Side-chain swaps in a nanobody modelled against a DUF3846 domain-containing protein

The starting design is a 121-residue nanobody (VHH) modelled on a DUF3846 domain-containing protein from Eubacteriales. All structures and binding outcomes here come from computational prediction, and none is measured experimentally. Residues are numbered sequentially along each chain, without an antibody numbering scheme.

Target sequence: MKAIRKKPGCEPELIDIDNTLAALQTEVEGYIEVITLPYGAALICNEEGRILGLSDNGRVCGVDVVGTVLIVGTKGEEFCDVSPIDGFVEVLRHG

Starting design: QVQLQESGGGLVQAGGSLRLSCAASRSDLKFLDTNWYRQPPGMQRELVATILRRGITIYADSVKGRFTISRDRARNTVYLQMNSLKPEDTGVYYCNAQYLDAEPLKLLSYWGQGTQVTVSS

The two are predicted to dock like this:
Amino acid sequence: MKAIRKKPGCEPELIDIDNTLAALQTEVEGYIEVITLPYGAALICNEEGRILGLSDNGRVCGVDVVGTVLIVGTKGEEFCDVSPIDGFVEVLRHG
Amino acid sequence: QVQLQESGGGLVQAGGSLRLSCAASRSDLKFLDTNWYRQPPGMQRELVATILRRGITIYADSVKGRFTISRDRARNTVYLQMNSLKPEDTGVYYCNAQYLDAEPLKLLSYWGQGTQVTVSS
Repeated sequence: MKAIRKKPGCEPELIDIDNTLAALQTEVEGYIEVITLPYGAALICNEEGRILGLSDNGRVCGVDVVGTVLIVGTKGEEFCDVSPIDGFVEVLRHG
Repeated sequence: QVQLQESGGGLVQAGGSLRLSCAASRSDLKFLDTNWYRQPPGMQRELVATILRRGITIYADSVKGRFTISRDRARNTVYLQMNSLKPEDTGVYYCNAQYLDAEPLKLLSYWGQGTQVTVSS
């Protein structure tokens, strides 16, 4: 599935990632937390990121985040391709 | 399956306050992320506030500083305290609970029936 990945100190990037828990956990380097975003999107971040001391990664839609984050889409109970792409890239660039 | 029941809606004058309640049954709220949504007349449903299962709270910009989401674990209930209400806050308010299921990977979602909030000028 298409996701937007934002690493601390890096530009947002469009990636293709398996729609599995293991793939998501690998990207955020731990257990995941899912935060609802506008347009049916979801923000995926490390659930224990502050305990683990992960680097600050700005603010996304009012949420202060640490470590690598992903934005994916949702359709029903499934994660899916992120949409819109340009809008969320801009949110992540300016957060 | 999680069941959610909203209450506390009504008619209030601008500047007034209301407290909405979302009572959960058949699951403990400590396992769930809970959201309040609202649907203004003729518009799409929009996210208003979130309380994550770990207790972190998140607010839409339009309600920040006026609304407070909280949880009472003893009553298995999430509240939305709405102060300084404006006519723009009028709509049907929905409670939503989410659970991340690992296998298969799903974000399970449960909705209440909604409660009407009407703010008159």

The nanobody sits against a target strand running from I32 to T36. In CDR3, Q98 hydrogen-bonds to the target's T36, L100 packs against its I32, V34 and F79, and L105 rests on its T20, L21 and F79. Further along the loop, K106 forms a salt bridge with the target's E78, L107 meets its V34 and F79 and makes a backbone-to-backbone hydrogen bond with its E77, and L108 leans on the same E77.

In CDR2, L52 and I58 cover the target's I35, with I58 also reaching its V63, while R53 and R54 pair with its E47 and E33, respectively. In the framework, L47 touches the target's T36, and K64 lies near the target's similarly charged R59. Each step applies one or two swaps to the binder and is compared with the best design so far.

Step 1. A102E, in CDR3, is predicted to be advantageous. The alanine only grazes the target's helical L21, whereas the glutamate packs against it, presumably through the methylene groups of its longer side chain. The binder's K64 also no longer sits near the target's R59. Either change could help, and A102E is carried forward.

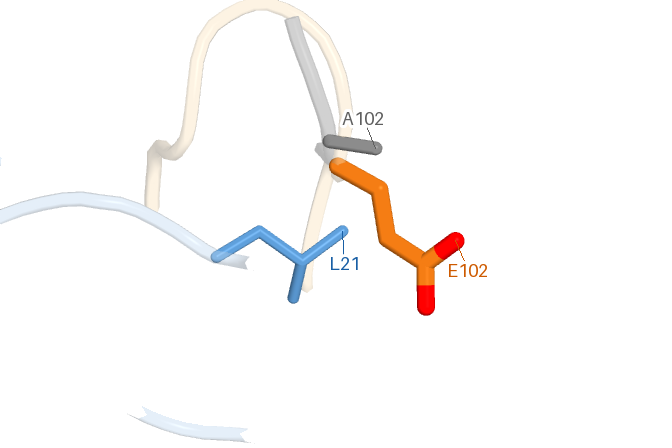
Close-up of A102E beside the target's L21, with the old side chain in gray, the new one in orange and target residues in blue. Only one of the repeated predictions is pictured each time, with dashes for its possible hydrogen bonds; only those that persist from model to model count as bonds in the text.

Step 2. With L100V in CDR3, predicted affinity decreases. Leucine spans the target's I32, V34 and F79, but valine, one carbon shorter, reaches only V34. Some packing is added elsewhere, although the binder's D33 also comes close to the target's E33, another negative charge. This hydrophobic patch appears to need the reach of leucine, which stays.

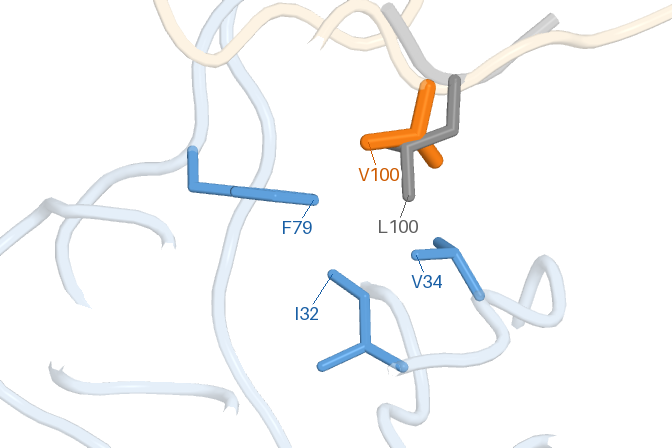
Close-up of L100V with the target's I32, V34 and F79.

Step 3. L105I and K106R, both in CDR3, are together expected to reduce affinity. Isoleucine keeps the target's L21 and F79 but exchanges T20 for N19. Arginine packs and forms a salt bridge with the target's E77, where the lysine at this stage only brushes E77 and E78. Meanwhile the binder's L100 loses the target's F79, and its K64 is again near the target's R59. The new salt bridge does not seem to offset these changes, and neither swap is kept.

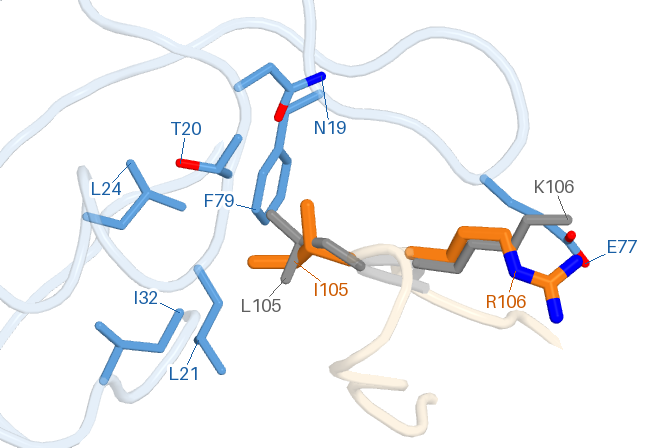
Close-up of L105I and K106R among target residues including N19, T20, L21, E77 and F79.

Step 4. The CDR3 pair Q98D and L108S is predicted to be severely damaging. Beforehand, Q98 hydrogen-bonds to the target's T36 and L108 lies against its E77; afterwards, the binder cannot be placed reliably. Aspartate shortens the side chain and adds negative charge near an acidic surface, while serine removes nonpolar bulk. Either could be responsible, and both are discarded.

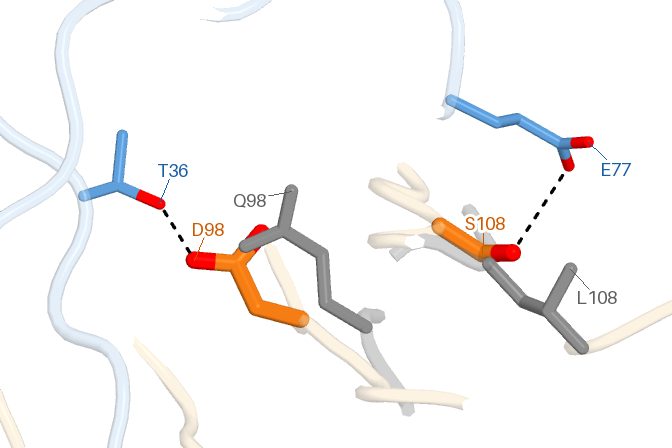
Close-up of Q98D and L108S with the target's T36 and E77.

Step 5. N35I in CDR1 and L108P in CDR3 are jointly expected to enhance affinity. Asparagine makes only marginal contact with the target's T36, whereas isoleucine packs against it, a sensible match for the threonine's methyl group. Proline retains leucine's contact with the target's E77 and may stiffen the loop. The binder's R53 also gains a salt bridge with the target's E33. The contributions cannot be separated, and both swaps join A102E in the best design so far.

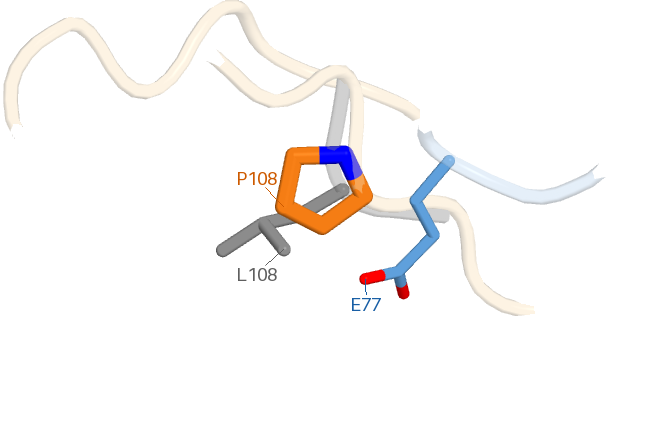
Close-up of L108P with the target's E77.

Step 6. Predicted affinity decreases sharply with E102G. The glutamate packs against the target's L21, and the glycine variant has no dependable placement. Lost packing may not be the whole explanation, since the starting alanine hardly touches L21 yet supports a bound pose. Glycine's extra backbone freedom may also loosen CDR3. E102 is retained.

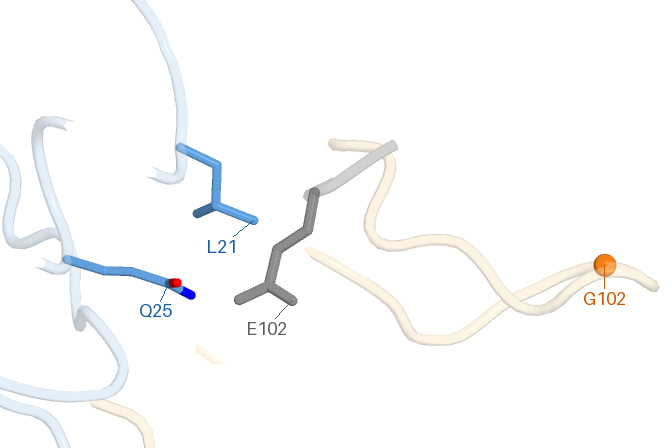
Close-up of E102G with the target's L21 and Q25, the variant laid onto the earlier design's pose.

Step 7. Combining E102Y with L105I is expected to reduce affinity greatly. The original side chains both contact the target's L21, with L105 also covering T20 and F79, but the variant's position is too uncertain to assign contacts. L105I leaves the binder docked in step 3, which casts some suspicion on the bulky tyrosine, although the surrounding sequence differs and neither swap is isolated. Both are dropped.

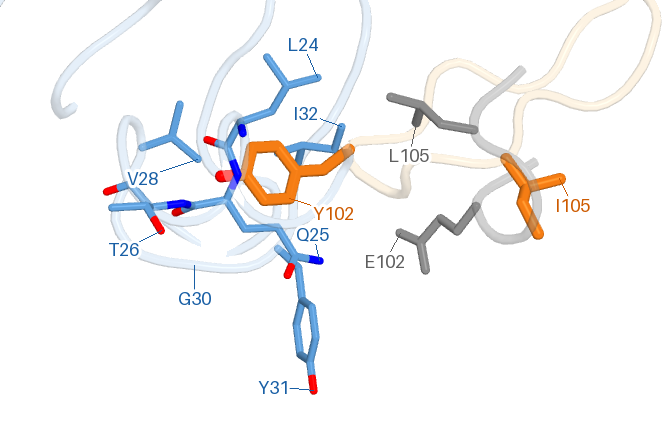
Close-up of E102Y and L105I with target residues including L24, Q25, Y31 and I32, the variant laid onto the earlier design's pose.

Step 8. K106Q on its own is predicted to be highly damaging. In the best design so far, the lysine forms a salt bridge with the target's E78. Neutral glutamine holds no consistent contact, and the binder adopts a different pose. A positive charge beside the target's E77 and E78 probably helps to position CDR3, so lysine stays.

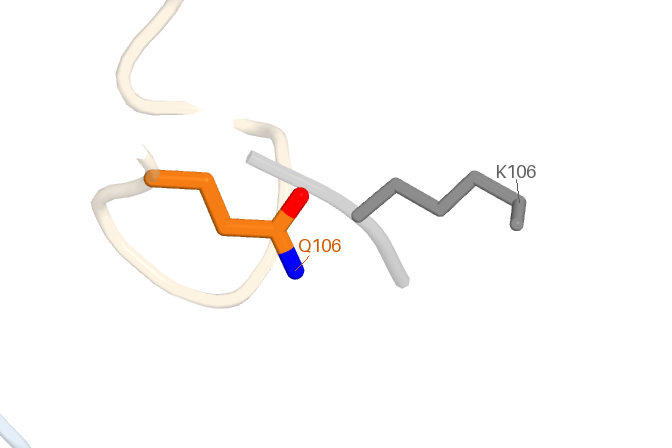
Close-up of K106Q, with the old binder laid onto the new pose and no target residue near enough to draw.

Step 9. L107I, in CDR3, is predicted to be tolerated, with essentially no change. Packing moves from the target's V34 to its F79, while the backbone hydrogen bond with its E77 persists, plausibly because that bond does not involve the side chain. Elsewhere, the binder's L47 and K106 gain packing, but its L100 loses the target's F79, and the salt bridges from its R53 to E33 and K106 to E78 disappear. With no net benefit, L107 remains.

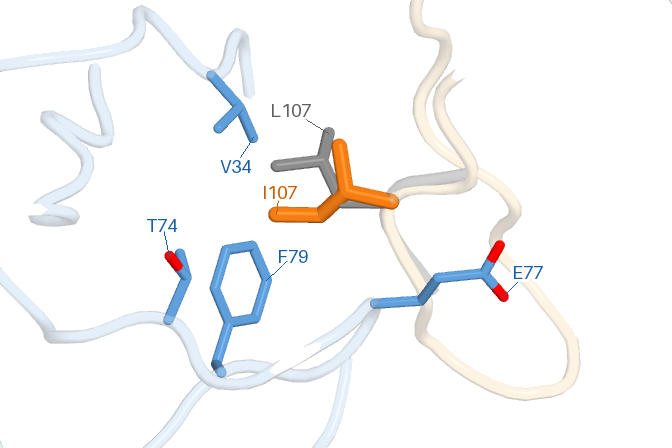
Close-up of L107I with the target's V34, T74, E77 and F79.

Step 10. L100N is expected to reduce affinity drastically. Leucine's contacts with the target's I32, V34 and F79 give way to a model with no reliable binding position. Asparagine is close to leucine in size, but its amide needs hydrogen-bond partners that these side chains cannot supply. Together with step 2, this suggests that the site requires both reach and nonpolar character. L100 is kept.

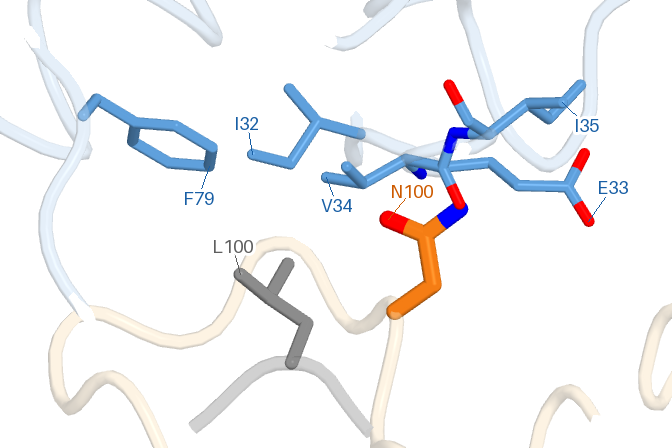
Close-up of L100N with target residues including I32, V34 and F79, the variant laid onto the earlier design's pose.

Step 11. When I35P in CDR1 accompanies L105E in CDR3, predicted affinity decreases steeply. The binder's I35 packs against the target's T36, and its L105 against T20, L21 and F79; the variant yields no trustworthy pose. Proline could distort the backbone at the end of CDR1, and glutamate would bring charge onto a largely hydrophobic surface. The pair does not show which matters more, and neither is adopted.

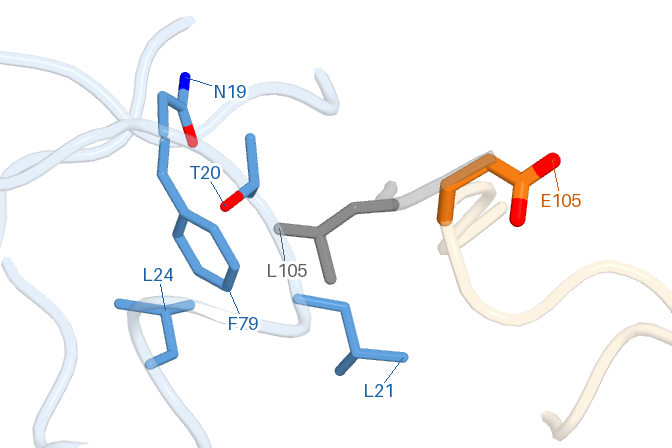
Close-up of L105E with target residues including T20, L21 and F79, the variant laid onto the earlier design's pose.

Step 12. L32I in CDR1 and Q98L in CDR3 are predicted to be advantageous as a pair. The binder's L32 has no persistent contact, but isoleucine there packs against the target's V34. Leucine at 98 gives up the hydrogen bond to the target's T36 and only skims that residue. The binder's D33 now hydrogen-bonds to T36 instead, and its K30 to the backbone of the target's I32. Closer engagement of CDR1 with the strand may outweigh a new approach of the binder's R54 to the target's like-charged R50. Both swaps are carried forward, with no separate credit to either.

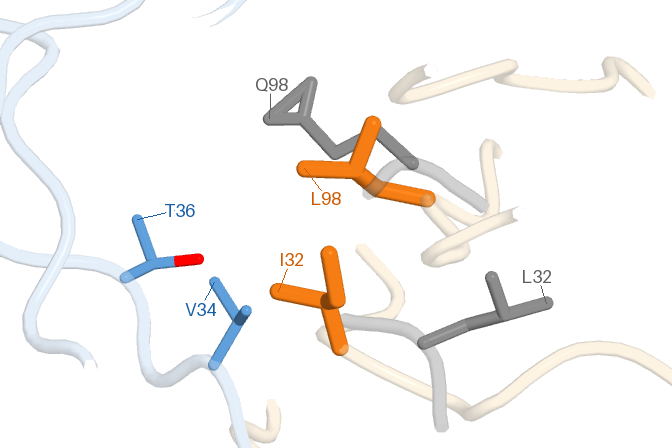
Close-up of L32I and Q98L with the target's V34 and T36, the old binder laid onto the new pose.

Step 13. Y99A and S109K, both in CDR3, are expected to reduce affinity. Position 99 has no lasting target contact as either tyrosine or alanine, and lysine at 109 just reaches the target's E77, which serine does not. The binder's R53 gains packing with the target's I35, but its L100 loses F79. The effect may therefore be indirect, through the shape of the loop. Neither swap is retained.

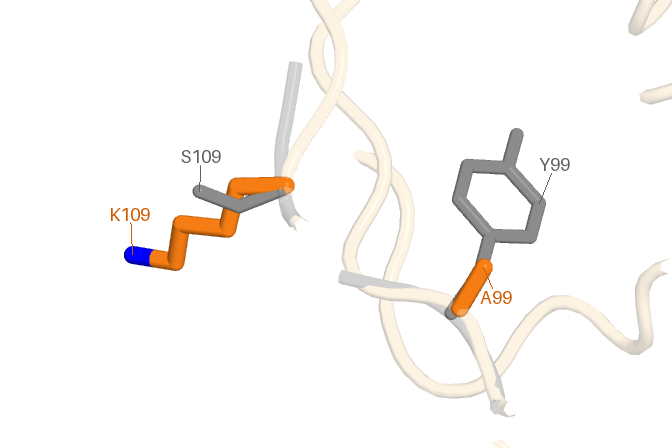
Close-up of Y99A and S109K, with no target residue near enough to draw.

Step 14. The CDR1 swaps K30H and D33N are predicted to be strongly damaging. Lysine hydrogen-bonds to the backbone of the target's I32 and forms a salt bridge with its E47, whereas the shorter, mostly neutral histidine keeps neither contact. At binder position 33, the hydrogen bond moves from the target's T36 to the backbone of its V34. The pose shifts, CDR2 repacks, and the binder's R53 loses the target's E33. K30 and D33 appear, between them, to align the binder on the strand, and both stay.

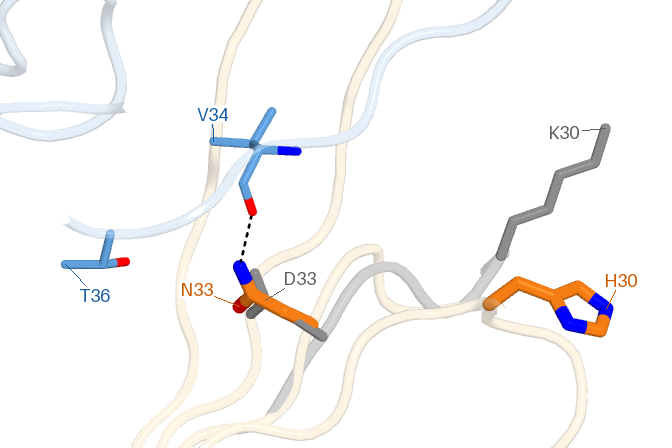
Close-up of K30H and D33N with the target's V34 and T36, the old binder laid onto the new pose.

Step 15. With Y99A alone, predicted affinity decreases. Neither side chain contacts the target consistently, so direct contacts do not explain the result. As in step 13, the binder's L100 loses the target's F79, and here its R53 also loses the salt bridge with the target's E47. The tyrosine may brace CDR3 and orient the neighboring leucine. It remains in place.

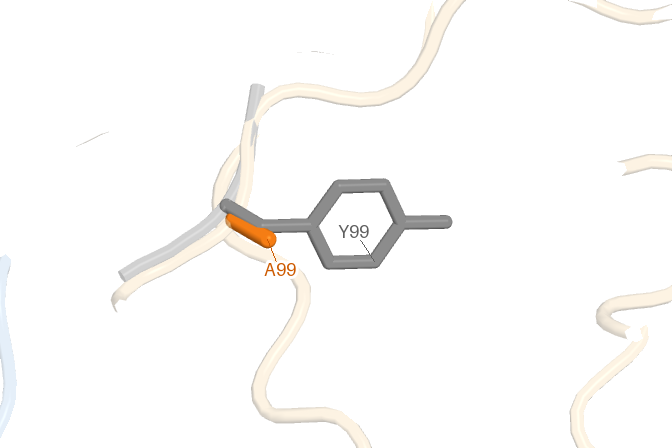
Close-up of Y99A, with no target residue near enough to draw.

Step 16. L105D is expected to reduce affinity by a wide margin. Leucine covers the target's T20, L21 and F79, while the aspartate variant has no credible docked position. Burying a short, charged side chain on this surface is probably costly, which suggests that L105E could account for step 11 by itself. The swap is rejected.

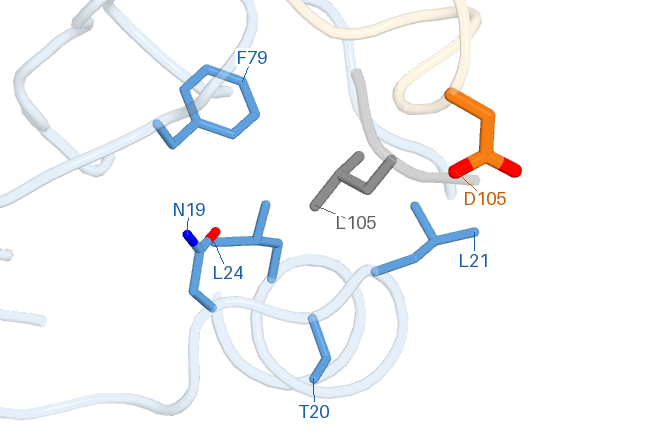
Close-up of L105D with target residues including T20, L21 and F79, the variant laid onto the earlier design's pose.

Step 17. Y99A combined with E102L is predicted to be damaging. Position 99 again makes no stable contact, and leucine at 102 keeps the target's L21 while adding its I32. However, the binder's K30 loses its hydrogen bond to the target's backbone, and its L100 again loses F79. Since Y99A is unfavorable alone, E102L cannot be blamed, but its extra packing does not rescue the design. Neither swap is kept.

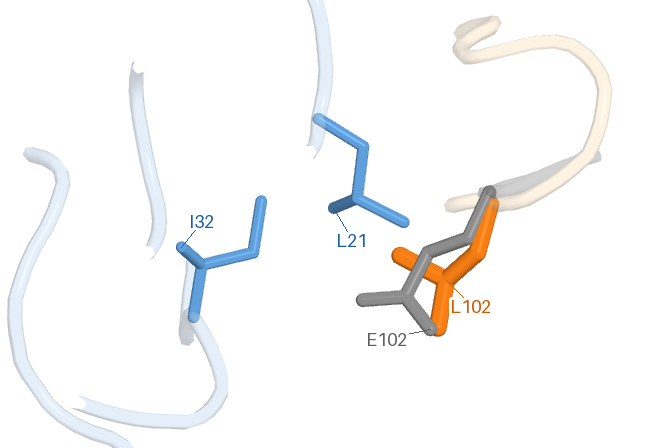
Close-up of E102L with the target's L21 and I32.

The best design overall is the one from step 12, carrying L32I, N35I, Q98L, A102E and L108P. Its interface is modelled with confidence, and its predicted affinity is far higher than that of the starting design.

Final design: QVQLQESGGGLVQAGGSLRLSCAASRSDLKFIDTIWYRQPPGMQRELVATILRRGITIYADSVKGRFTISRDRARNTVYLQMNSLKPEDTGVYYCNALYLDEEPLKLPSYWGQGTQVTVSS

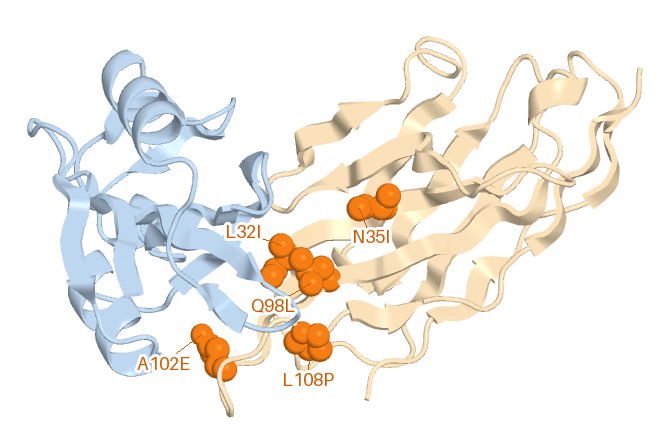
The whole final complex, with the target in pale blue, the binder in pale orange and side chains that differ from the start as orange spheres.

For this target, the predictions favor nonpolar coverage of the surface formed by its L21, I32, V34 and F79. The binder's L100 and L105 carry much of this contact, with E102 against the target's L21 and I32 against its V34. Position 107 accepts leucine or isoleucine, both keeping the backbone bond to the target's E77. Y99 appears to support this arrangement indirectly.

Around that surface, the predictions favor positive side chains facing the target's glutamates: K106 at E78, K30 and R53 at E47, and R53 and R54 at E33, although the two arginines are never varied. The binder's D33 supplies a hydrogen bond to the target's T36. The binder's I35 and P108 are favored as a pair, as are its I32 and L98.

The changes to avoid in the binder, according to these predictions, are a shorter or polar residue at 100, an acidic residue at 105, glycine at 102, loss of the charge at 106, alanine at 99, and the joint replacement of K30 and D33 by histidine and asparagine.